Scientist: The target is an HPr-rel-A system PqqD family peptide chaperone from Roseateles: MVPLDDGSGGLSRWFSLRPKRLIWKSYDDGCVFFDLDSAETRLVSPLGHFLLEHLSRHLGGLLGADLVLRVHEEEPEVPMPECQAEVREALEALLAAGLLTSEPCAS

The starting design is an 80-residue minibinder: MSKKLFKSLIKGFISLRPALEELRKGIRENKDIEGLIKAAVDDYASKRKFKSKEQEERFRKTMRKILLDLKELIEKAEKQ

In silico complex, binder last:
């Protein structure tokens, strides 16, 4: 039987930060960033902030699956399927906001 | 037990531009800024579903802090 969940295709992608000039400040339930070029100001979830911090320390990028593992290590009581779904949603939001690039395979 | 990364009330991003615009206008018109901040917090909270009163209180507290910081930045920019 072949799994029909191809949503994992998003987690099999590289994600890396786009070069943006951001100022950000952490708060108890998220962080705010200010984009120095666009003047966009947005509140980001703690999960989104966690992902951005990890990608900032790995400028060559990380696999979505590796990001899921890092999140699960922080929240081991959360079931793996929930971690996968939440990370996928967060990465999609960061990508749509223009903060990330994504590649289906390493070059 | 801690679910710090997944206790978030924010999915993706929340645009702060509407609140910035209201604060800039209120500051220039010398309006009740504390009232504007409360109204903005109420507005952002009204667009969300909360699983508990604790979640709502955390969201409101964080949003208030953010809007107060934005108020300070706007006031400094207006003096320049």
């Amino acid at each position: 039987m072949v799994p029909l969940d191809d949503g994992s295709g998003g987690l099999s992608r590289w994600f890396s930060l786009r070069p943006k000039r951001l100022i950000w400040k952490s708060y108890d339930d998220g962080c705010v960033f200010f984009d120095l070029d666009s003047a966009e100001t947005r509140l980001v979830s703690p999960l989104g902030h966690f992902l951005l911090e990890h990608l900032s320390r790995h400028l060559g990028g990380l696999l979505g699956a590796d990001l899921v593992l890092r999140v699960h290590e922080e929240e081991p009581e959360v079931p793996m399927p929930e971690c996968q779904a939440e990370v996928r949603e967060a990465l999609e939001a960061l990508l749509a906001a223009g903060l990330l690039t994504s590649e289906p395979c390493a070059s | 037990m801690s679910k710090k990364l997944f206790k978030s009330l924010i999915k993706g991003f929340i645009s702060l531009r509407p609140a910035l615009e209201e604060l800039r206008k209120g500051i220039r018109e010398n309006k009740d800024i504390e009232g504007l901040i409360k109204a903005a917090v109420d507005d952002y909270a009204s667009k969300r579903k909360f699983k508990s009163k604790e979640q709502e209180e955390r969201f409101r507290k964080t949003m208030r802090k953010i809007l107060l910081d934005l108020k300070e930045l706007i006031e400094k920019a207006e003096k320049q």

Where do they meet?

Colleague: The target offers strands bearing Tyr27, Val32 and Thr41 to Val44, hydrophobic helical residues such as Pro46, Phe50 and Ala97, and an acidic patch around Glu75, Glu82 and Glu86. All structures and outcomes here are predictions, with no measurements behind them. Each mutant is built on, and compared with, the best binder so far, the incumbent.

Scientist: Binder Leu16 rests against target Val32, Thr41 and Arg42, while binder Asp69 bonds with Lys25 and Tyr27. Does L16M/D69N help or hurt?

Colleague: It is predicted to hurt. No reliable pose emerges, so the cause is unclear, though asparagine cannot keep the salt bridge to target Lys25.

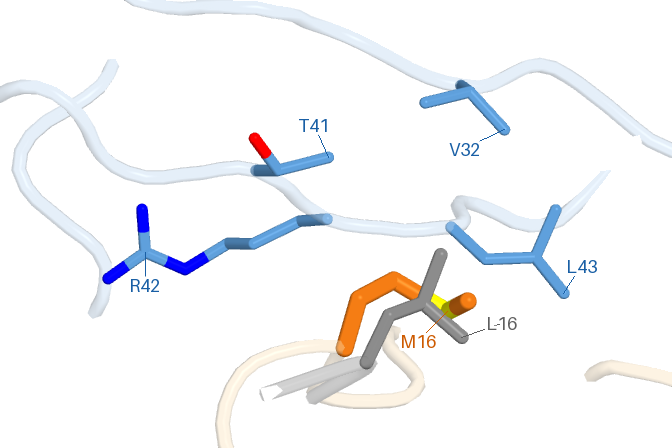
L16M beside target Val32, Thr41 and Arg42, with the old side chain gray, the new one orange and target residues blue. Here and below, any dashes link polar atoms that lie close in one sampled model; some don't hold up in repeat predictions, and the text doesn't count them.

Scientist: Binder Leu9 grazes target Asp29, Arg17 pairs with target Glu40, and Ile66 covers target Tyr27, Val32 and Leu43. Would L9F/R17M/I66K make binding worse or better?

Colleague: Far worse, by prediction. The binder cannot be placed with confidence; a charged lysine on that hydrophobic patch is one plausible cause.

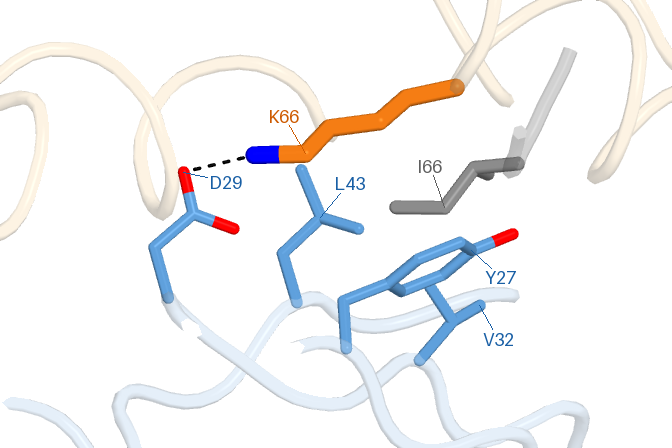
I66K near target Tyr27, Val32 and Leu43.

Scientist: Binder Leu5 lies against target Pro46, Phe50, Glu74 and Glu75, while Leu9 and Met63 only brush the target. Verdict on L5Y/L9M/M63L?

Colleague: Neutral in the model, so the incumbent stays. Tyr5 keeps those partners and adds target Leu47, suggesting room for a ring.

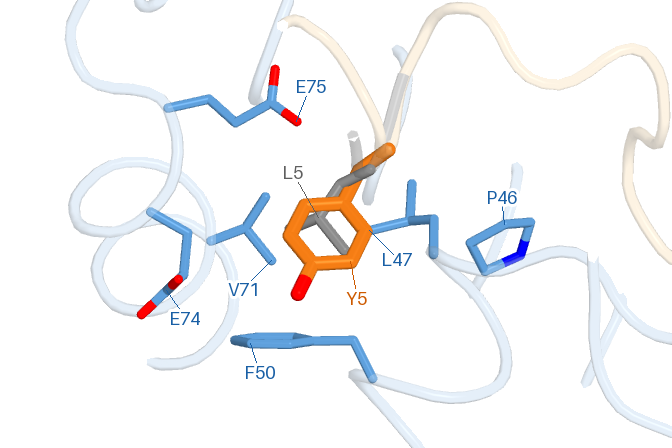
L5Y among target Pro46, Leu47, Phe50 and Glu75.

Scientist: Binder Ile10 touches target Leu43 to Ser45, and Phe13 fills a pocket including target Phe33, Val44, Ala97 and Leu99. True or false: I10V/F13V binds less tightly than the incumbent.

Colleague: False; it is predicted to bind far more tightly and becomes the incumbent. Val10 keeps its partners, and Val13 gives up target Phe33 and Leu99. Meanwhile binder Leu16 gains target Leu43, and binder Leu70 and Leu73 reach target Phe34. Smaller side chains may let the whole binder settle closer.

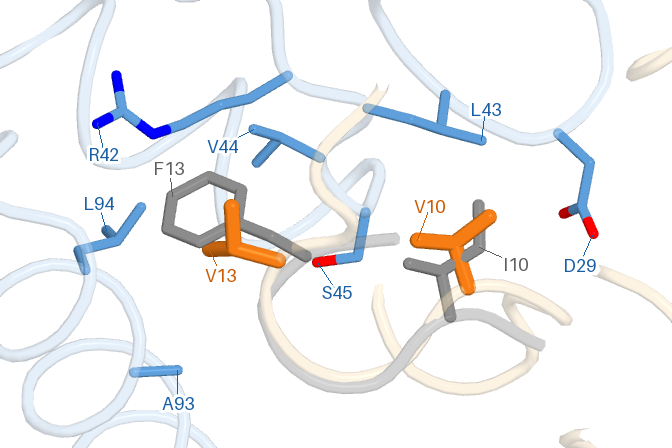
F13V and I10V with target Arg42 to Ser45, Ala93 and Leu94.

Scientist: Binder Ser2 skims target Glu75 and Val78; Val13 meets target Arg42, Val44, Ala93, Leu94 and Ala97. If S2D/V13F were the only difference, would binding remain the same?

Colleague: No, computed binding falls sharply. Phe13 retains only target Arg42 and Ala97, and binder Lys11 loses its salt bridge to target Glu86. The ring may fit poorly, and the acidic patch may repel Asp2.

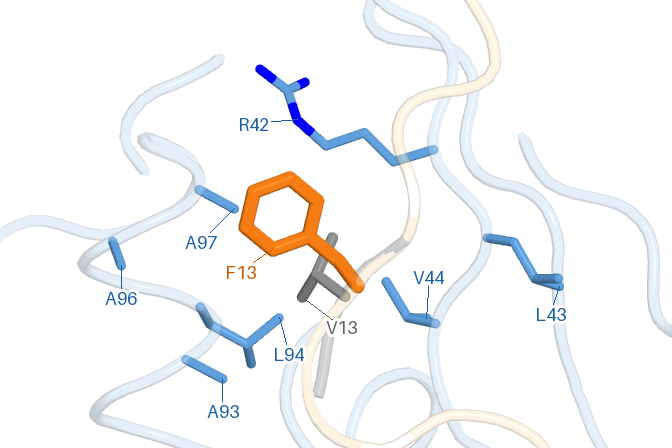
V13F beside target Arg42, Val44 and Ala97.

Scientist: Binder Lys3 and Asp69 form salt bridges with target Glu82 and Lys25, respectively, and Leu20 touches target Thr41. If the incumbent acquires K3L/L20Q/D69N, which way does binding move?

Colleague: Steeply downward, the prediction says. The new residues hydrogen-bond to the target, but both salt bridges vanish, as does binder Leu70's contact with target Phe34. Neutral bonds may be poor substitutes here.

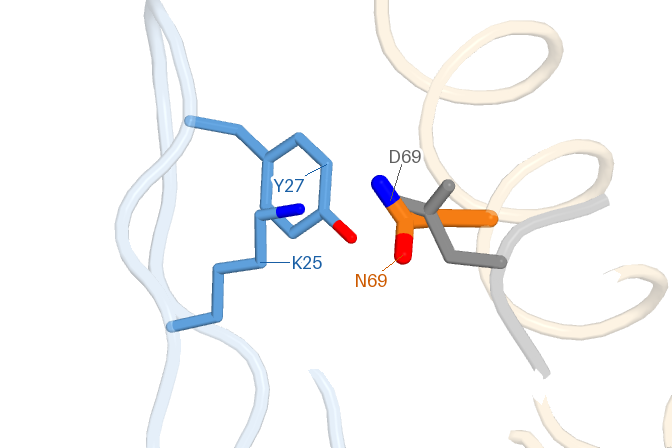
D69N with target Lys25 and Tyr27.

Scientist: K3M/L20M/L73I changes that same lysine and leucine, plus Leu73, which sits on target Phe34. Does it help or hurt?

Colleague: It hurts predicted binding. Met20 and Ile73 keep their partners, but Met3 finds no lasting contact, making the lost pairing with target Glu82 a suspect.

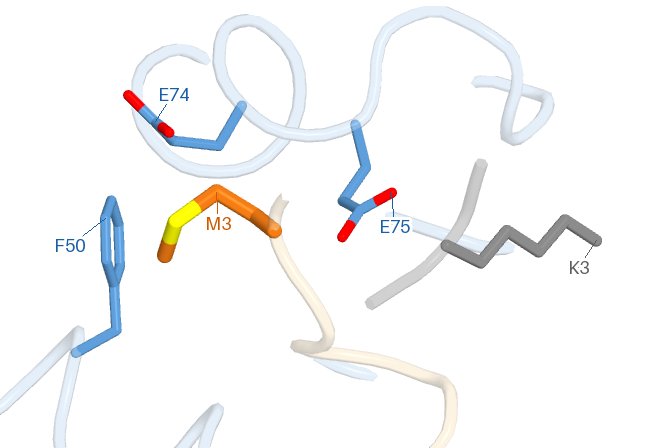
K3M near target Phe50, Glu74 and Glu75, with the old binder laid onto the new pose.

Scientist: Would K3R/L5Q/L70T make binding worse or better? It replaces Lys3 again, Leu5 on target Pro46, Leu47 and Phe50, and Leu70 on target Phe34.

Colleague: Much worse, as modelled. Arg3 misses target Glu82 despite its charge, Gln5 keeps only a backbone bond to target Glu75, and Thr70 disengages. Losing hydrophobic packing probably contributes.

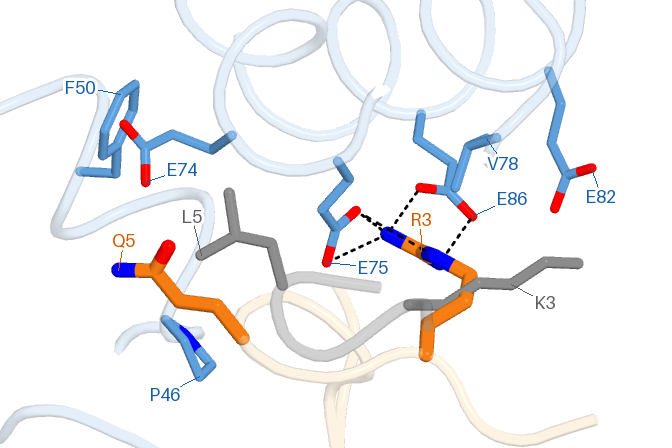
L5Q and K3R with target Pro46, Phe50, Glu75 and Glu82.

Scientist: Binder Met1 touches target Glu77, and Lys4's backbone bonds to target Glu75. Verdict on M1F/K4N?

Colleague: Predicted neutral, and not carried forward. Phe1 moves to target His49 and Phe50 without evident benefit. Asn4 keeps the bond, presumably because it needs only the backbone.

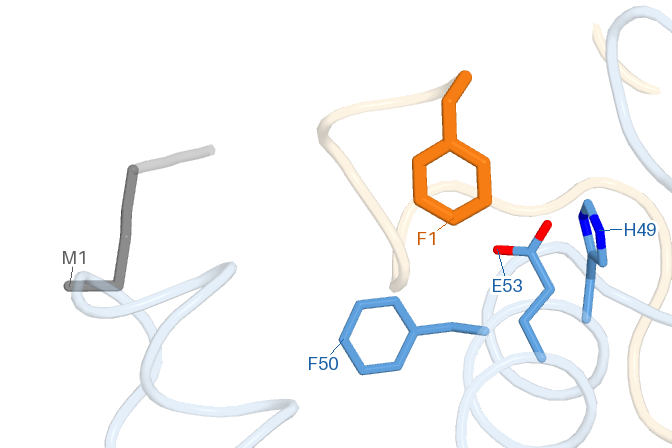
M1F near target His49 and Phe50, with the old binder laid onto the new pose.

Scientist: Binder Ile14 and Ile66 both lean on target Leu43, the latter also on Tyr27 and Val32. True or false: I14V/I66A binds less tightly.

Colleague: True, far less tightly in the prediction. Val14 keeps its backbone bond to target Leu43 but loses the packing, and Ala66 reaches only target Tyr27. These side chains seem too short to cover the strands.

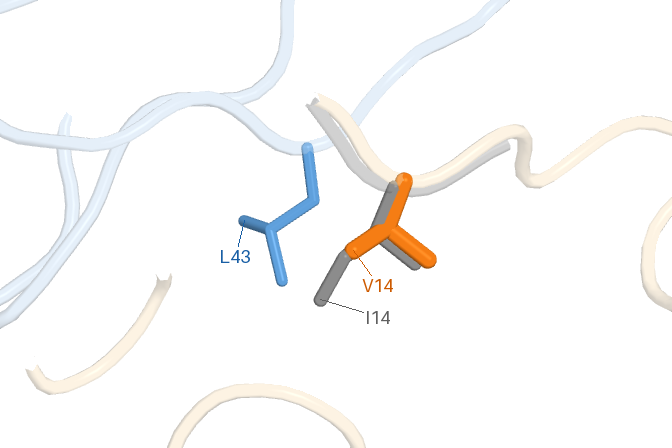
I14V beside target Leu43.

Scientist: Binder Leu9 touches target Asp29, Val10 lies along target Leu43 to Ser45, and Val13 occupies its pocket. With only L9F/V10G/V13F changed, would binding remain the same?

Colleague: No, a large drop is expected. Phe9 takes over Val10's partners, Gly10 hardly makes contact, and Phe13 loses target Leu94. A rearranged loop and a crowded pocket could both matter.

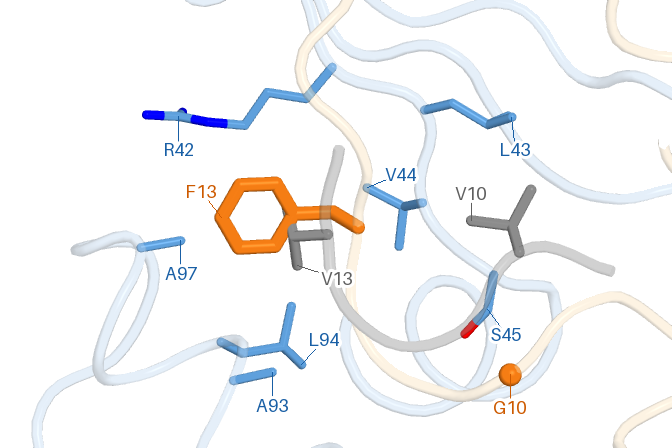
V13F and V10G with target Arg42 to Ser45, Ala93 and Ala97.

Scientist: Binder Phe6 spans target Leu47, Val71, Val78, Cys83 and Glu86, with Lys4 at target Glu75 and Leu9 at target Asp29. Which way would K4R/F6V/L9P move binding?

Colleague: Strongly upward in the model, making this the incumbent. Arg4 and Pro9 keep those contacts. Val6 nestles against target Val78, Glu82 and Glu86 and adds a backbone bond to Glu75. Binder Lys7 now pairs with target Glu82, and Ser8 bonds to target Asp29, although Asp69 loses its salt bridge. Valine and a stiff proline may seat the loop better, but no mutation is isolated.

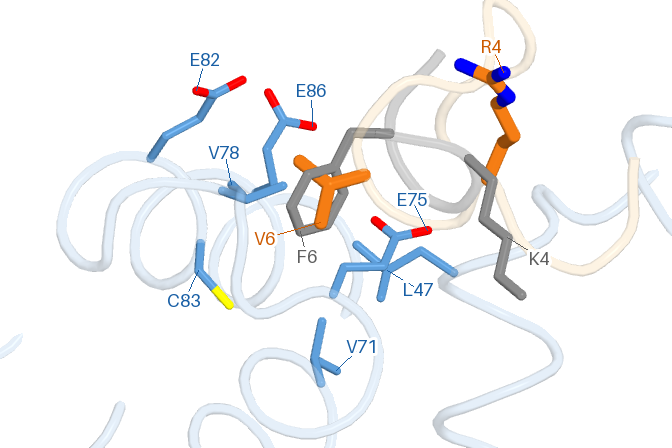
F6V and K4R among target Glu75, Val78, Glu82 and Glu86.

Scientist: Binder Leu16 and Ile66 share target Val32 and Leu43, and Arg58 pairs with target Asp29. Does L16M/R58N/I66M help or hurt?

Colleague: It hurts computed binding badly. Neither methionine packs against target Leu43, and Asn58 loses the salt bridge. Branched side chains may fit better, though the missing charge could matter too.

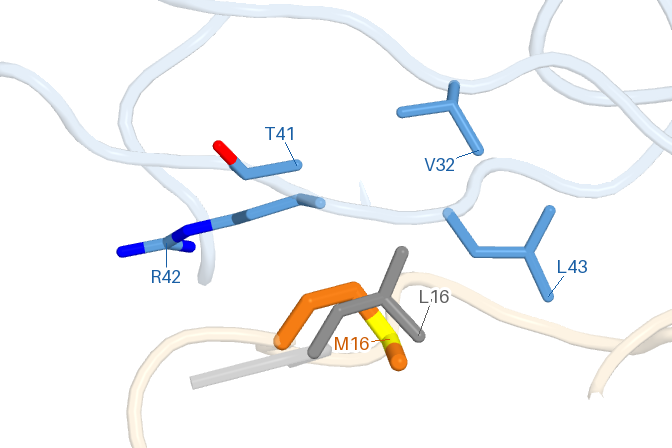
L16M with target Val32 and Thr41 to Leu43.

Scientist: Binder Lys3 now just grazes target Glu75, Lys7 pairs with target Glu82, and Ser8 touches target Asp29 and Pro46. Verdict on K3S/K7H/S8G?

Colleague: Neutral by prediction; the incumbent stays. His7 hydrogen-bonds to and rests on target Glu82, perhaps compensating for the salt bridge. Gly8 loses contact, suggesting the serine is dispensable.

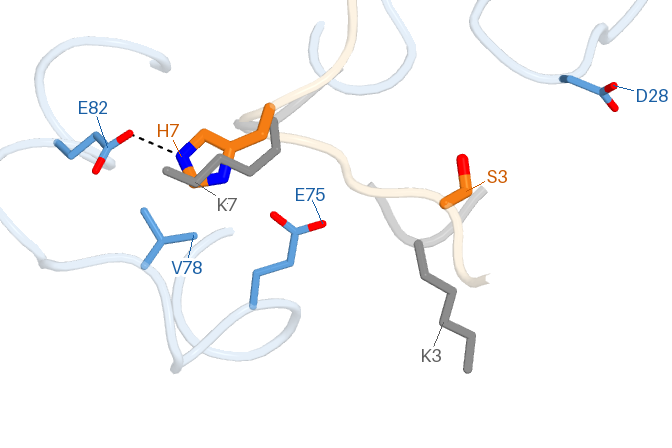
K7H and K3S with target Glu75, Val78 and Glu82.

Scientist: K3T/V6N/I66M replaces that loosely held Lys3, Val6 on target Val78 and its acidic neighbours, and Ile66 on the target's strands. Would binding remain the same?

Colleague: No, it is predicted to fall greatly. Asn6 bonds to target Glu82 but loses valine's packing and backbone bond, and binder Lys7 loses its salt bridge. Met66 keeps its partners, so the loop is the likelier cause.

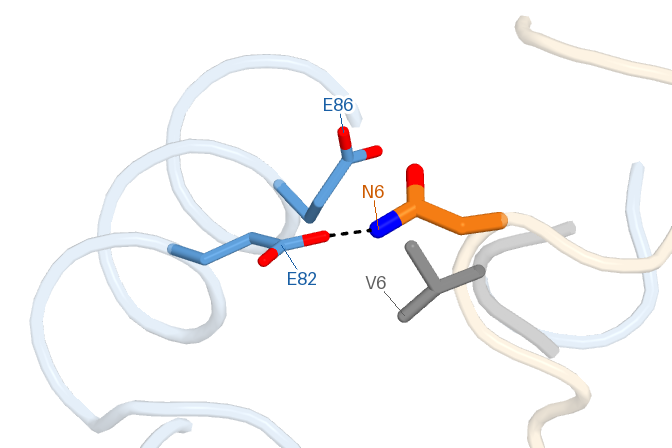
V6N near target Glu82 and Glu86, with the old binder laid onto the new pose.

Scientist: Binder Met1 now has no stable partner, Val13 sits by target Val44 and Ala97, and Ile14 rests on target Leu43. Which way would M1A/V13F/I14T move binding?

Colleague: Far downward, as modelled. Thr14 keeps its backbone bond but loses packing on target Leu43. Phe13 reaches target Phe33 and Leu99, yet that reach apparently cannot offset the loss or its own bulk.

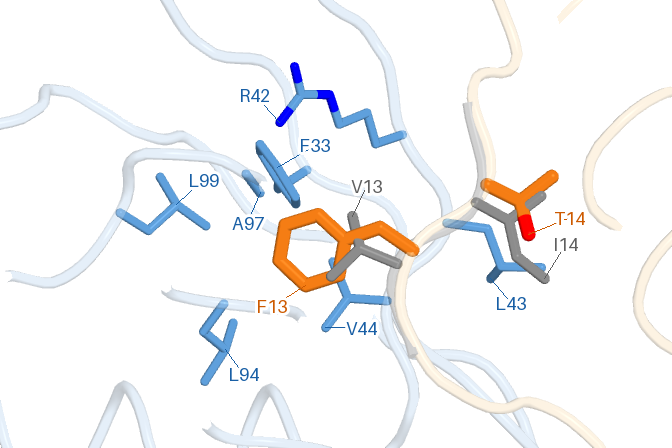
V13F and I14T with target Phe33, Leu43, Val44 and Leu99.

Scientist: Which design is best overall?

Colleague: The one carrying K4R/F6V/L9P/I10V/F13V, with a confidently modelled interface and far better predicted binding than the start: MSKRLVKSPVKGVISLRPALEELRKGIRENKDIEGLIKAAVDDYASKRKFKSKEQEERFRKTMRKILLDLKELIEKAEKQ

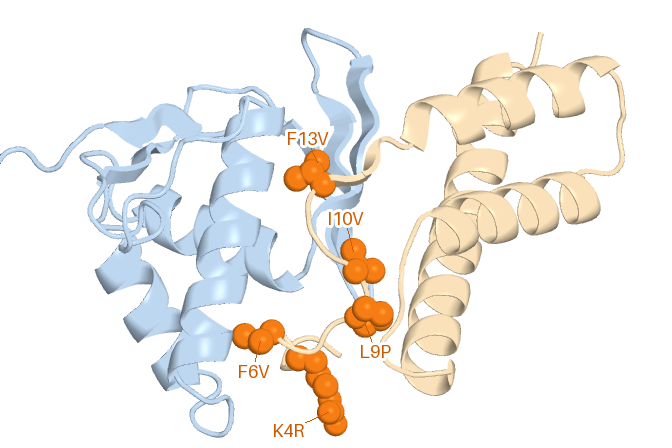
The final complex, with the target pale blue, the binder pale orange and side chains that differ from the start as orange spheres.

Scientist: What does this target want from a binder?

Colleague: The predictions favor a loop whose backbone at binder positions 4 to 6 bonds to target Glu75, with leucine or tyrosine at 5, and partners for target Glu82 and Glu86 at 7 and 11. They favor compact valines at 6, 10 and 13, along with proline at 9, though each arrives with other mutations.

Along the target's strands, they favor binder Ile14 and Leu16 pairing backbones with target Leu43 and Thr41, while their branched hydrophobic side chains join binder Ile66 over target Val32 and Leu43.

They argue against phenylalanine at binder position 13, polar amides at 5 or 6, methionine at 16 or 66, lysine at 66, and smaller residues at 14 or 66, all judged in combination. Close hydrophobic fit appears to matter more than bulk.